Biochemist: The target is an archaeal cold-shock DNA-binding domain-containing protein, CspA: MPQGTVKWFNRVKGFGFIEKEDGNDVFVHKSDVSGTIDEGDEVEYELGESPDGRACATNVSKVE

The starting binder is an antibody Fv: VH: QVQLVQSGAEVKKPGASVKVSCKAFGYTFTDYDMHWVRQAPGQGLEWVGWIDPADVNTNYAQKFQGRVTMTRDTSISTAYMELSRLRSDDTAVYYCARNNIYWQKLDIWGQGTMVTVSS VL: DIQMTQSPSSVSASVGDRVTIACRASESVRDFLNWYQQRPGKAPQLLIYAASRLQSGVPSRFSGSGSGTDFTLTINSLQPEDFATYYCQQALADPDTFGGGTKLEIK

Structure prediction before any mutation:
């Protein structure tokens, strides 16, 4: 499972970005997150694509 | 055919309430947020707020907090905006607009509902 | 709240002209900047999203550029149907805020 760090997350709008290990960002929406995440959280995720073609993180969960 | 169809024009007196409906066609209603945006005659666009029809989560612009309520009925794919304690400066066209949650774009707009508040 | 400043407030141009419209955010909105066209008496229509992406069905004479705080909408070779009011909108943070609009009038 790839791991990254939540770069920022807007809890009101429900989206943000995860910084991947290579330093590039990937979009994440709350509908693809188990539980809650915030800036600085370590997460594991899969790379995927939204229904309308945005590259995004899926199956996102906080690393304990 | 994706479209949003809003309820008809309303004329109200100050102090009254208005409830505008917005029926969605041609897409899965609960997959998109619904935003409400208003436009006073001759003026620009002003964001009112949004509702997530899946979980009924809402957020409103501060100036409408306490006077606006957004609801929905998923069985008929319809969103509602109710504005209470109306005053003359609430006279505007009220639009519903579908928000794509992944791109944050308002890609489909209703035709608008004119609400006129006059004594 | 993120304030959106749009300039000019109006512009007069001829069919075939190239027009640019500027939008500035009071703080970075990354690429969450959309452009809308509103013809008189009509609902707004999405033209550009994510700063530079063309919405499906929108003519290629429309283009958007910029990121962060400074954004531009460009219309190449104006057509009669392009005389309308244009709004930018940031969608990074609630409340979503619109620019004040740019009215494009026929010269």
């Amino acid at each position: 499972m790839p791991q990254g760090t939540v770069k920022w997350f807007n809890r009101v709008k429900g989206f943000g970005f995860i910084e991947k290990e290579d330093g590039n960002d990937v979009f994440v929406h709350k509908s693809d997150v188990s539980g809650t995440i915030d800036e600085g959280d370590e997460v594991e995720y899969e790379l995927g694509e939204s229904p309308d073609g945005r590259a995004c993180a899926t199956n996102v969960s906080k690393v304990e | 055919q994706v479209q949003l169809v809003q309820s008809g024009a309303e004329v109200k007196k100050p102090g009254a309430s208005v409830k505008v409906s917005c029926k969605a066609f041609g897409y899965t209603f609960t997959d998109y947020d619904m935003h409400w945006v208003r436009q006073a005659p001759g003026q620009g666009l002003e964001w009112v707020g949004w509702i997530d029809p899946a979980d009924v989560n809402t957020n409103y612009a501060q100036k409408f907090q306490g006077r606006v309520t957004m609801t929905r009925d998923t069985s008929i794919s319809t969103a509602y905006m109710e504005l209470s304690r109306l005053r003359s400066d609430d006279t505007a066209v009220y639009y519903c607009a579908r928000n794509n949650i992944y791109w944050q774009k308002l890609d489909i707009w209703g035709q608008g509902t004119m609400v006129t508040v006059s004594s | 709240d993120i304030q959106m400043t749009q300039s000019p407030s109006s512009v007069s141009a001829s069919v075939g002209d190239r027009v640019t419209i500027a939008c500035r955010a009071s703080e970075s909105v990354r690429d969450f900047l959309n452009w809308y066209q509103q013809r008189p008496g009509k609902a707004p229509q999405l033209l550009i999203y994510a700063a530079s992406r063309l919405q499906s069905g929108v003519p290629s004479r429309f283009s958007g550029s910029g990121s962060g705080t400074d954004f531009t909408l460009t219309i190449n070779s104006l057509q009669p149907e392009d005389f309308a009011t244009y709004y930018c909108q940031q969608a990074l943070a609630d409340p979503d805020t619109f620019g004040g609009g740019t009215k494009l009038e026929i010269k």

Where does it sit?

Structural biologist: On a face of strands bearing the target's Trp8, Phe15, Phe17, Phe27 and His29, bordered by loops carrying Lys13, Lys30, Asp32 and Asp52. Binder residues are marked VH or VL, and numbering is sequential along each chain. All the structures and binding effects we discuss are computed, not measured.

Biochemist: What happens with VH I101H/Y102L, in CDR-H3?

Structural biologist: It is predicted to bind worse than the start. VH His101 still meets target His29, but VH Leu102 loses the tyrosine's hydrogen bonds to target Ser31 and Asp32 and its packing against His29 and Pro51. The missing ring and hydroxyl are plausible causes, though neither change is isolated.

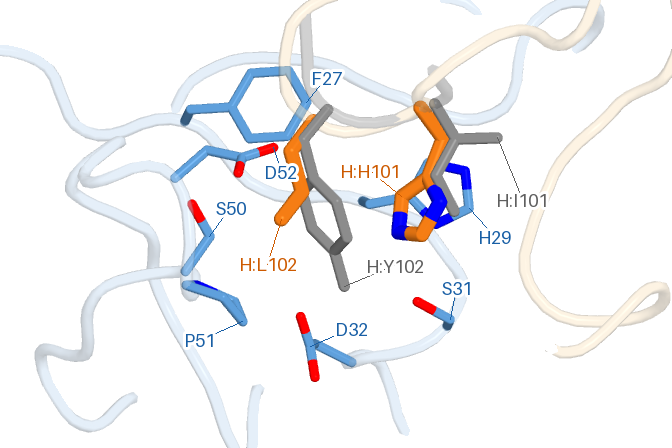
VH I101H/Y102L, with old side chains gray, new ones orange, and target residues, including His29, Ser31 and Asp32, blue. In every panel, a dashed line is a polar contact in that particular model; a bond that most other predictions lack is treated as absent in the text.

Biochemist: And VH I101L with VL L92D?

Structural biologist: This mutant is also predicted to bind worse. VH Leu101 stays against target His29. In CDR-L3, VL Asp92 keeps the backbone hydrogen bond to target Asn10 but gives up leucine's contact with Trp8 and Phe15. A carboxylate probably suits that aromatic patch poorly, although contacts elsewhere disappear too.

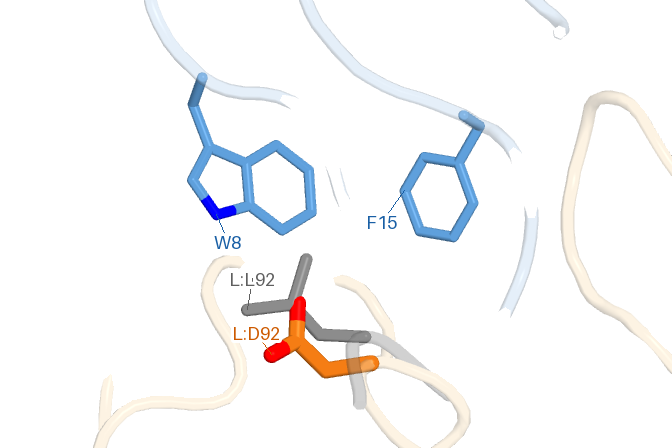
VL L92D beside target Trp8 and Phe15.

Biochemist: What about VH L106S alone?

Structural biologist: Predicted binding is about the same, so the start remains the incumbent, our best design so far. Neither leucine nor serine at this CDR-H3 position makes lasting contact with the target.

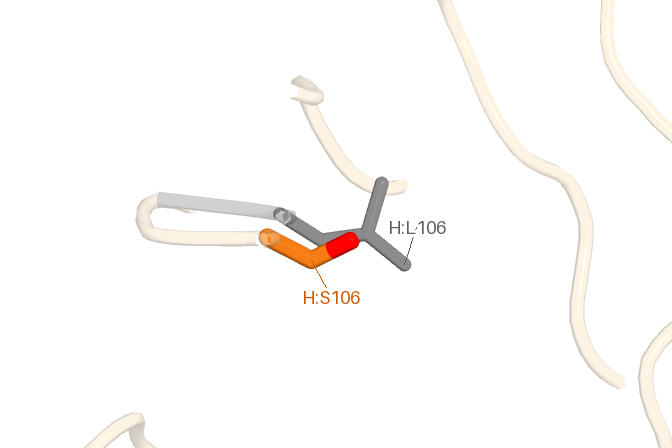
VH L106S, with no target residue near enough to show.

Biochemist: How does VH W103H with VL F32Y fare?

Structural biologist: The prediction is that it binds worse. Like tryptophan, VH His103 hydrogen-bonds to target Asp52 and lies against Arg54. In CDR-L1, VL Tyr32 keeps target Phe15 but loses Phe17. Either the smaller VH ring or the added VL hydroxyl could be responsible.

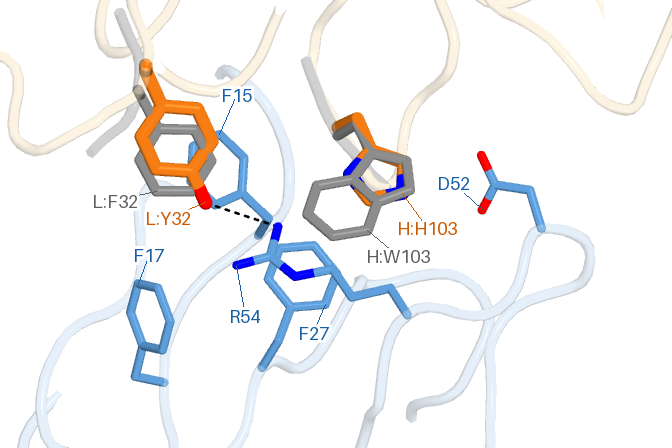
VH W103H and VL F32Y with target Phe15, Phe17, Asp52 and Arg54.

Biochemist: And VH Y102K?

Structural biologist: Lysine is predicted to bind worse. It forms a salt bridge with target Asp32 and still reaches Phe27, His29 and Ser50, but loses Pro51 and the hydrogen bond to Ser31. I infer that a charge pair cannot replace tyrosine's broad ring and polar tip.

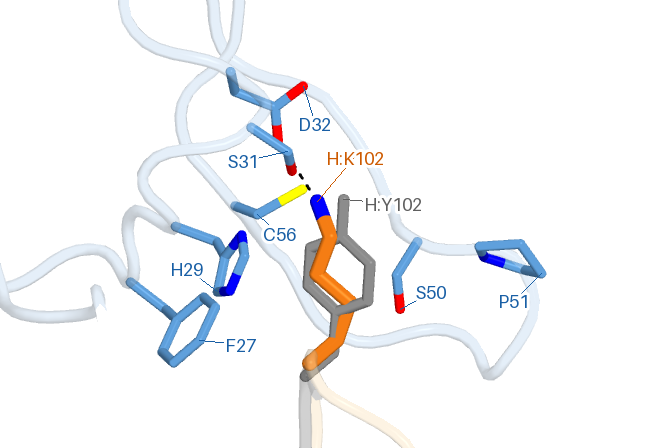
VH Y102K among target Phe27, His29, Ser31, Asp32 and Pro51.

Biochemist: What does VL A91S/L92I do?

Structural biologist: It is predicted to bind better and becomes the incumbent. VL Ser91, like alanine, only grazes target Lys13 and Phe15. VL Ile92 keeps target Trp8 and the backbone bond to Asn10, but loses Phe15. These contacts don't explain the gain, and neither change can take sole credit.

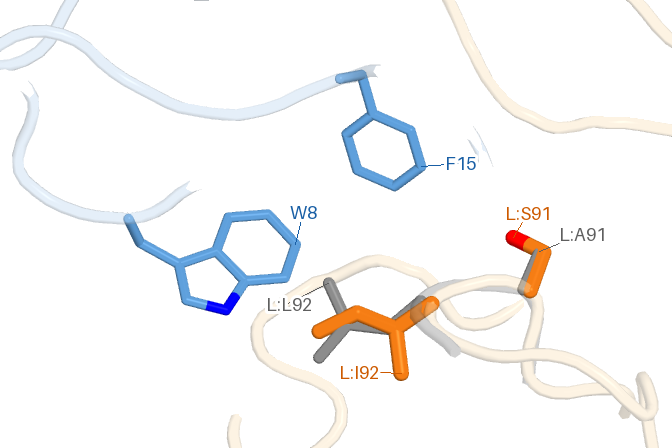
VL A91S/L92I near target Trp8 and Phe15.

Biochemist: On that background, what about VL R30Y/D96W?

Structural biologist: That mutant is predicted to bind far worse. VL Arg30, in CDR-L1, only skims the target in the incumbent, whereas tyrosine rests against target Trp8 and Phe17 and hydrogen-bonds to Trp8. But VL Trp96, in CDR-L3, loses aspartate's salt bridge to target Lys13, and hydrogen bonds to target Asp32 and Asn10 vanish elsewhere. The losses apparently dominate.

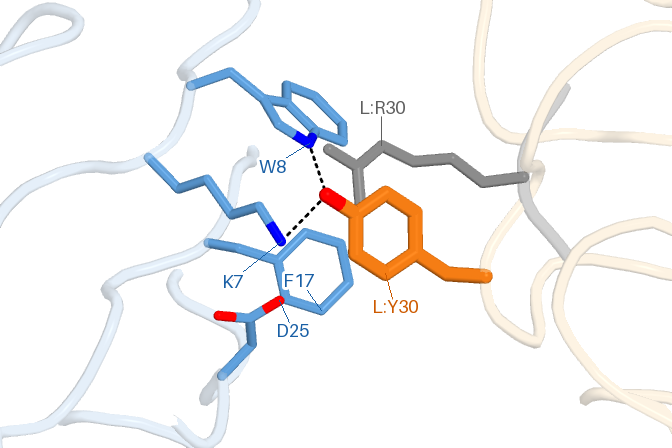
VL R30Y with target Lys7, Trp8, Phe17 and Asp25.

Biochemist: Suppose VL R30Y comes with VH Y102I instead?

Structural biologist: The pair is predicted to bind worse than the incumbent. VL Tyr30 again adds contacts, now including target Lys7. VH Ile102 touches target His29 and Arg54 but loses Phe27, Ser50, Pro51 and the hydrogen bonds to Asp32 and Arg54. A short, branched side chain seems unable to span the tyrosine's site.

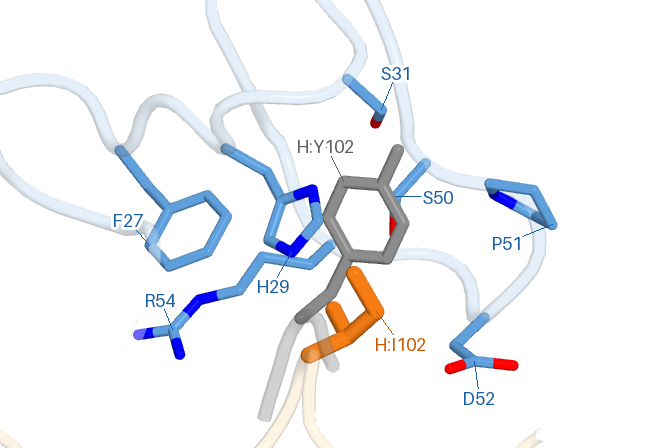
VH Y102I among target Phe27, His29, Ser50, Pro51 and Arg54.

Biochemist: And VL D96W by itself?

Structural biologist: Alone, it is predicted to bind far worse. The salt bridge to target Lys13 gives way to a glancing touch. This change is thus enough for a large loss, probably because a bulky, neutral ring leaves the lysine without that charge partner.

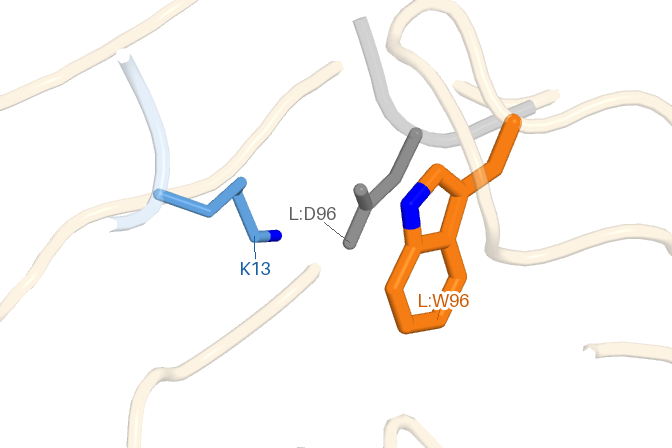
VL D96W beside target Lys13.

Biochemist: What comes of VH N100D, in CDR-H3?

Structural biologist: It is predicted to bind far better, and is carried forward. That is surprising, because asparagine's hydrogen bond to target Asp52 is replaced by neighbouring negative charges. However, VH Trp103 now packs against that aspartate and bonds to its backbone, while VH Tyr102 reaches target Cys56. The loop may settle more favorably, but the local contact doesn't explain the gain.

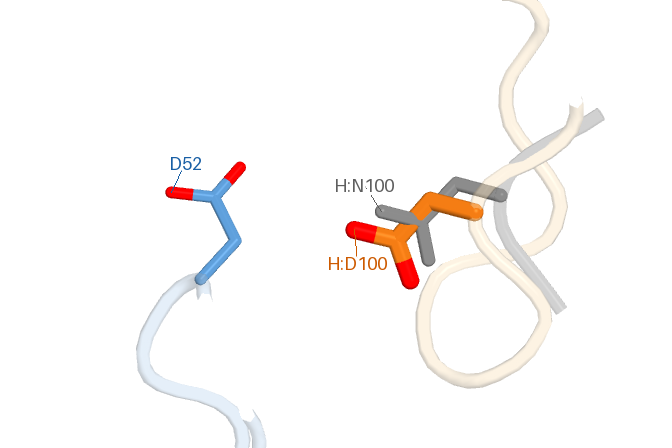
VH N100D beside target Asp52.

Biochemist: How about VH W103L with VL R30S?

Structural biologist: Together they are predicted to bind far worse. VH Leu103 still lies against target Asp52 and Arg54 but has no ring NH to donate to the Asp52 backbone. VL Ser30 loses arginine's contact with target Trp8. Both smaller side chains may contribute.

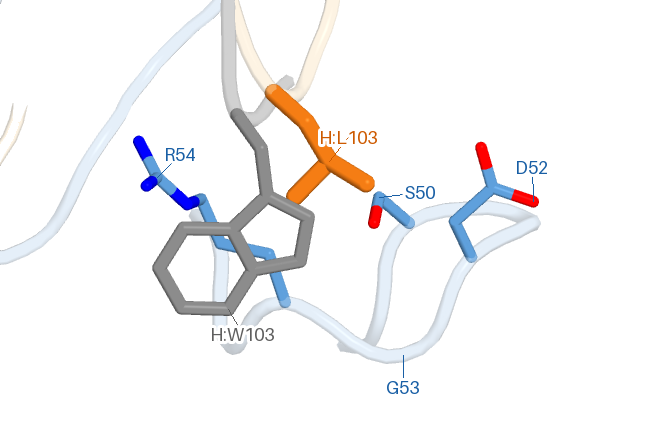
VH W103L with target Ser50, Asp52, Gly53 and Arg54.

Biochemist: And VL F32W/D96Q?

Structural biologist: This too is predicted to bind far worse. In the incumbent, VL Phe32 meets target Phe15 and Phe17, and VL Asp96 pairs with target Lys13. The mutant cannot be placed reliably, so its contacts are unknown. Losing the charge would fit the VL D96W result, but the larger ring may also matter.

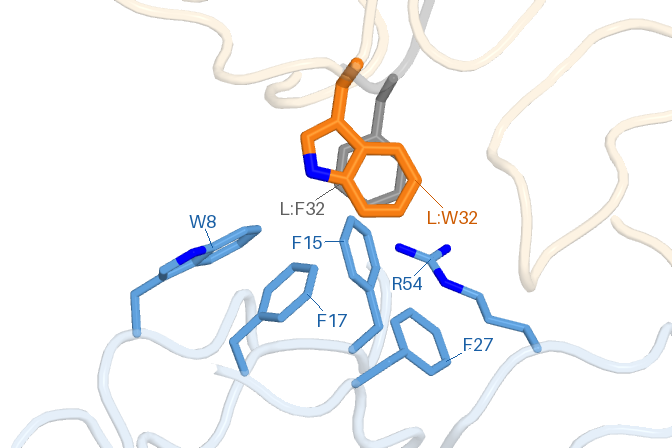
VL F32W with target Trp8, Phe15, Phe17 and Phe27.

Biochemist: What is the outcome for VH W50M/I101V?

Structural biologist: It is predicted to bind better, so both changes join the incumbent. In CDR-H2, VH Trp50 only brushes target Val12, and methionine makes no lasting contact. VH Val101 keeps target His29. Elsewhere, VH Asp52 gains a salt bridge to target Lys30, while target Lys13 gains a backbone hydrogen bond from VL Ser91 and loses its bridge to VL Asp94. Smaller side chains may let the interface readjust, though their separate effects are unknown.

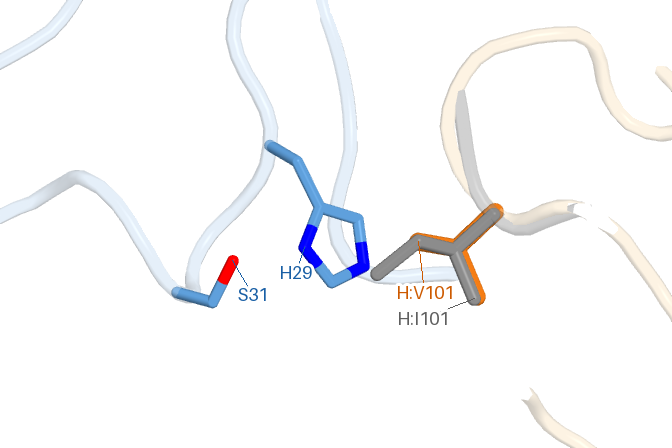
VH I101V near target His29 and Ser31.

Biochemist: And VH N57D, also in CDR-H2?

Structural biologist: Predicted binding is essentially unchanged, and the change is not kept. Asparagine hardly reaches target Val12 and Lys30, whereas aspartate forms a salt bridge with Lys30. That lysine already pairs with VH Asp52, so another partner may add little.

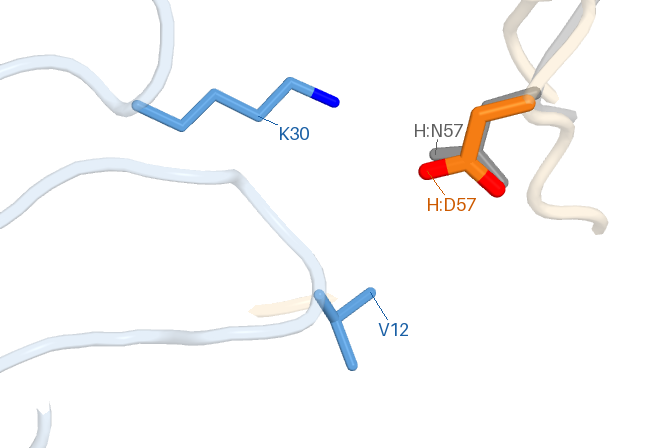
VH N57D near target Val12 and Lys30.

Biochemist: What about VH D100L with VL I92L?

Structural biologist: The mutant is predicted to bind worse. VH Leu100 replaces the like-charge encounter with packing against target Asp52, but VH Lys105 loses its salt bridge there, and VH Tyr102 loses packing against target Arg54 and Cys56. VL Leu92 regains target Phe15 while dropping the backbone bond to Asn10. Either change could account for the decline.

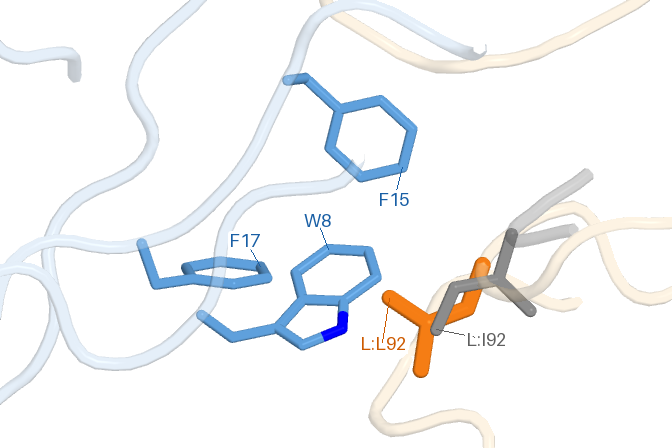
VL I92L with target Trp8, Phe15 and Phe17.

Biochemist: And VH N59F with VL I92V?

Structural biologist: Compared with the incumbent, it is predicted to bind worse. In CDR-H2, VH Phe59 trades asparagine's hydrogen bond to the target Val12 backbone for nonpolar contact. VL Val92 retains target Trp8 and Asn10. Despite some gains elsewhere, VH Tyr102 loses packing and VH Trp103 loses its bond to the target backbone, so the cost may be partly indirect.

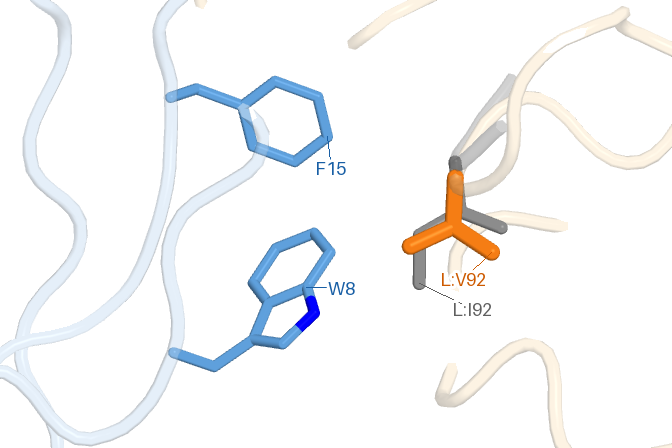
VL I92V beside target Trp8 and Phe15.

Biochemist: Which design comes out best overall?

Structural biologist: The one carrying VH W50M/N100D/I101V and VL A91S/L92I. It is predicted to bind far better than the start, with a confidently modelled interface: VH: QVQLVQSGAEVKKPGASVKVSCKAFGYTFTDYDMHWVRQAPGQGLEWVGMIDPADVNTNYAQKFQGRVTMTRDTSISTAYMELSRLRSDDTAVYYCARNDVYWQKLDIWGQGTMVTVSS VL: DIQMTQSPSSVSASVGDRVTIACRASESVRDFLNWYQQRPGKAPQLLIYAASRLQSGVPSRFSGSGSGTDFTLTINSLQPEDFATYYCQQSIADPDTFGGGTKLEIK

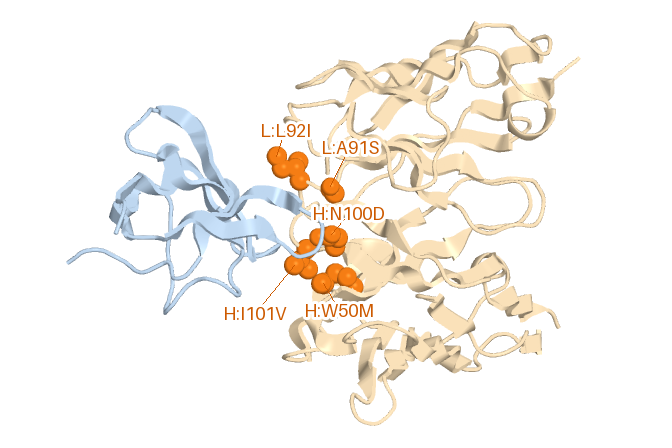
The final complex, with the target pale blue, the binder pale orange, and side chains that differ from the start as orange spheres.

Biochemist: So what does this target want from a binder?

Structural biologist: The predictions favor large aromatics that can hydrogen-bond in CDR-H3: VH Tyr102 spanning target Phe27, His29 and Asp32, and VH Trp103 against target Asp52 and Arg54. They favor nonpolar side chains, VL Phe32 and VL Ile92, over the target's aromatic patch, and acidic partners for its lysines, especially VL Asp96 for Lys13, with VH Asp52 meeting Lys30. Aspartate is preferred at VH 100 despite the nearby like charge. VH Met50 with VH Val101, and VL Ser91 with VL Ile92, are supported only as pairs.

They argue against replacing VH Tyr102 or removing the charge of VL Asp96. Less certainly, since those changes come paired with others, they disfavor shrinking VH Trp103, enlarging VL Phe32 or putting an acid at VL 92. A new salt bridge alone is no assurance of better predicted binding.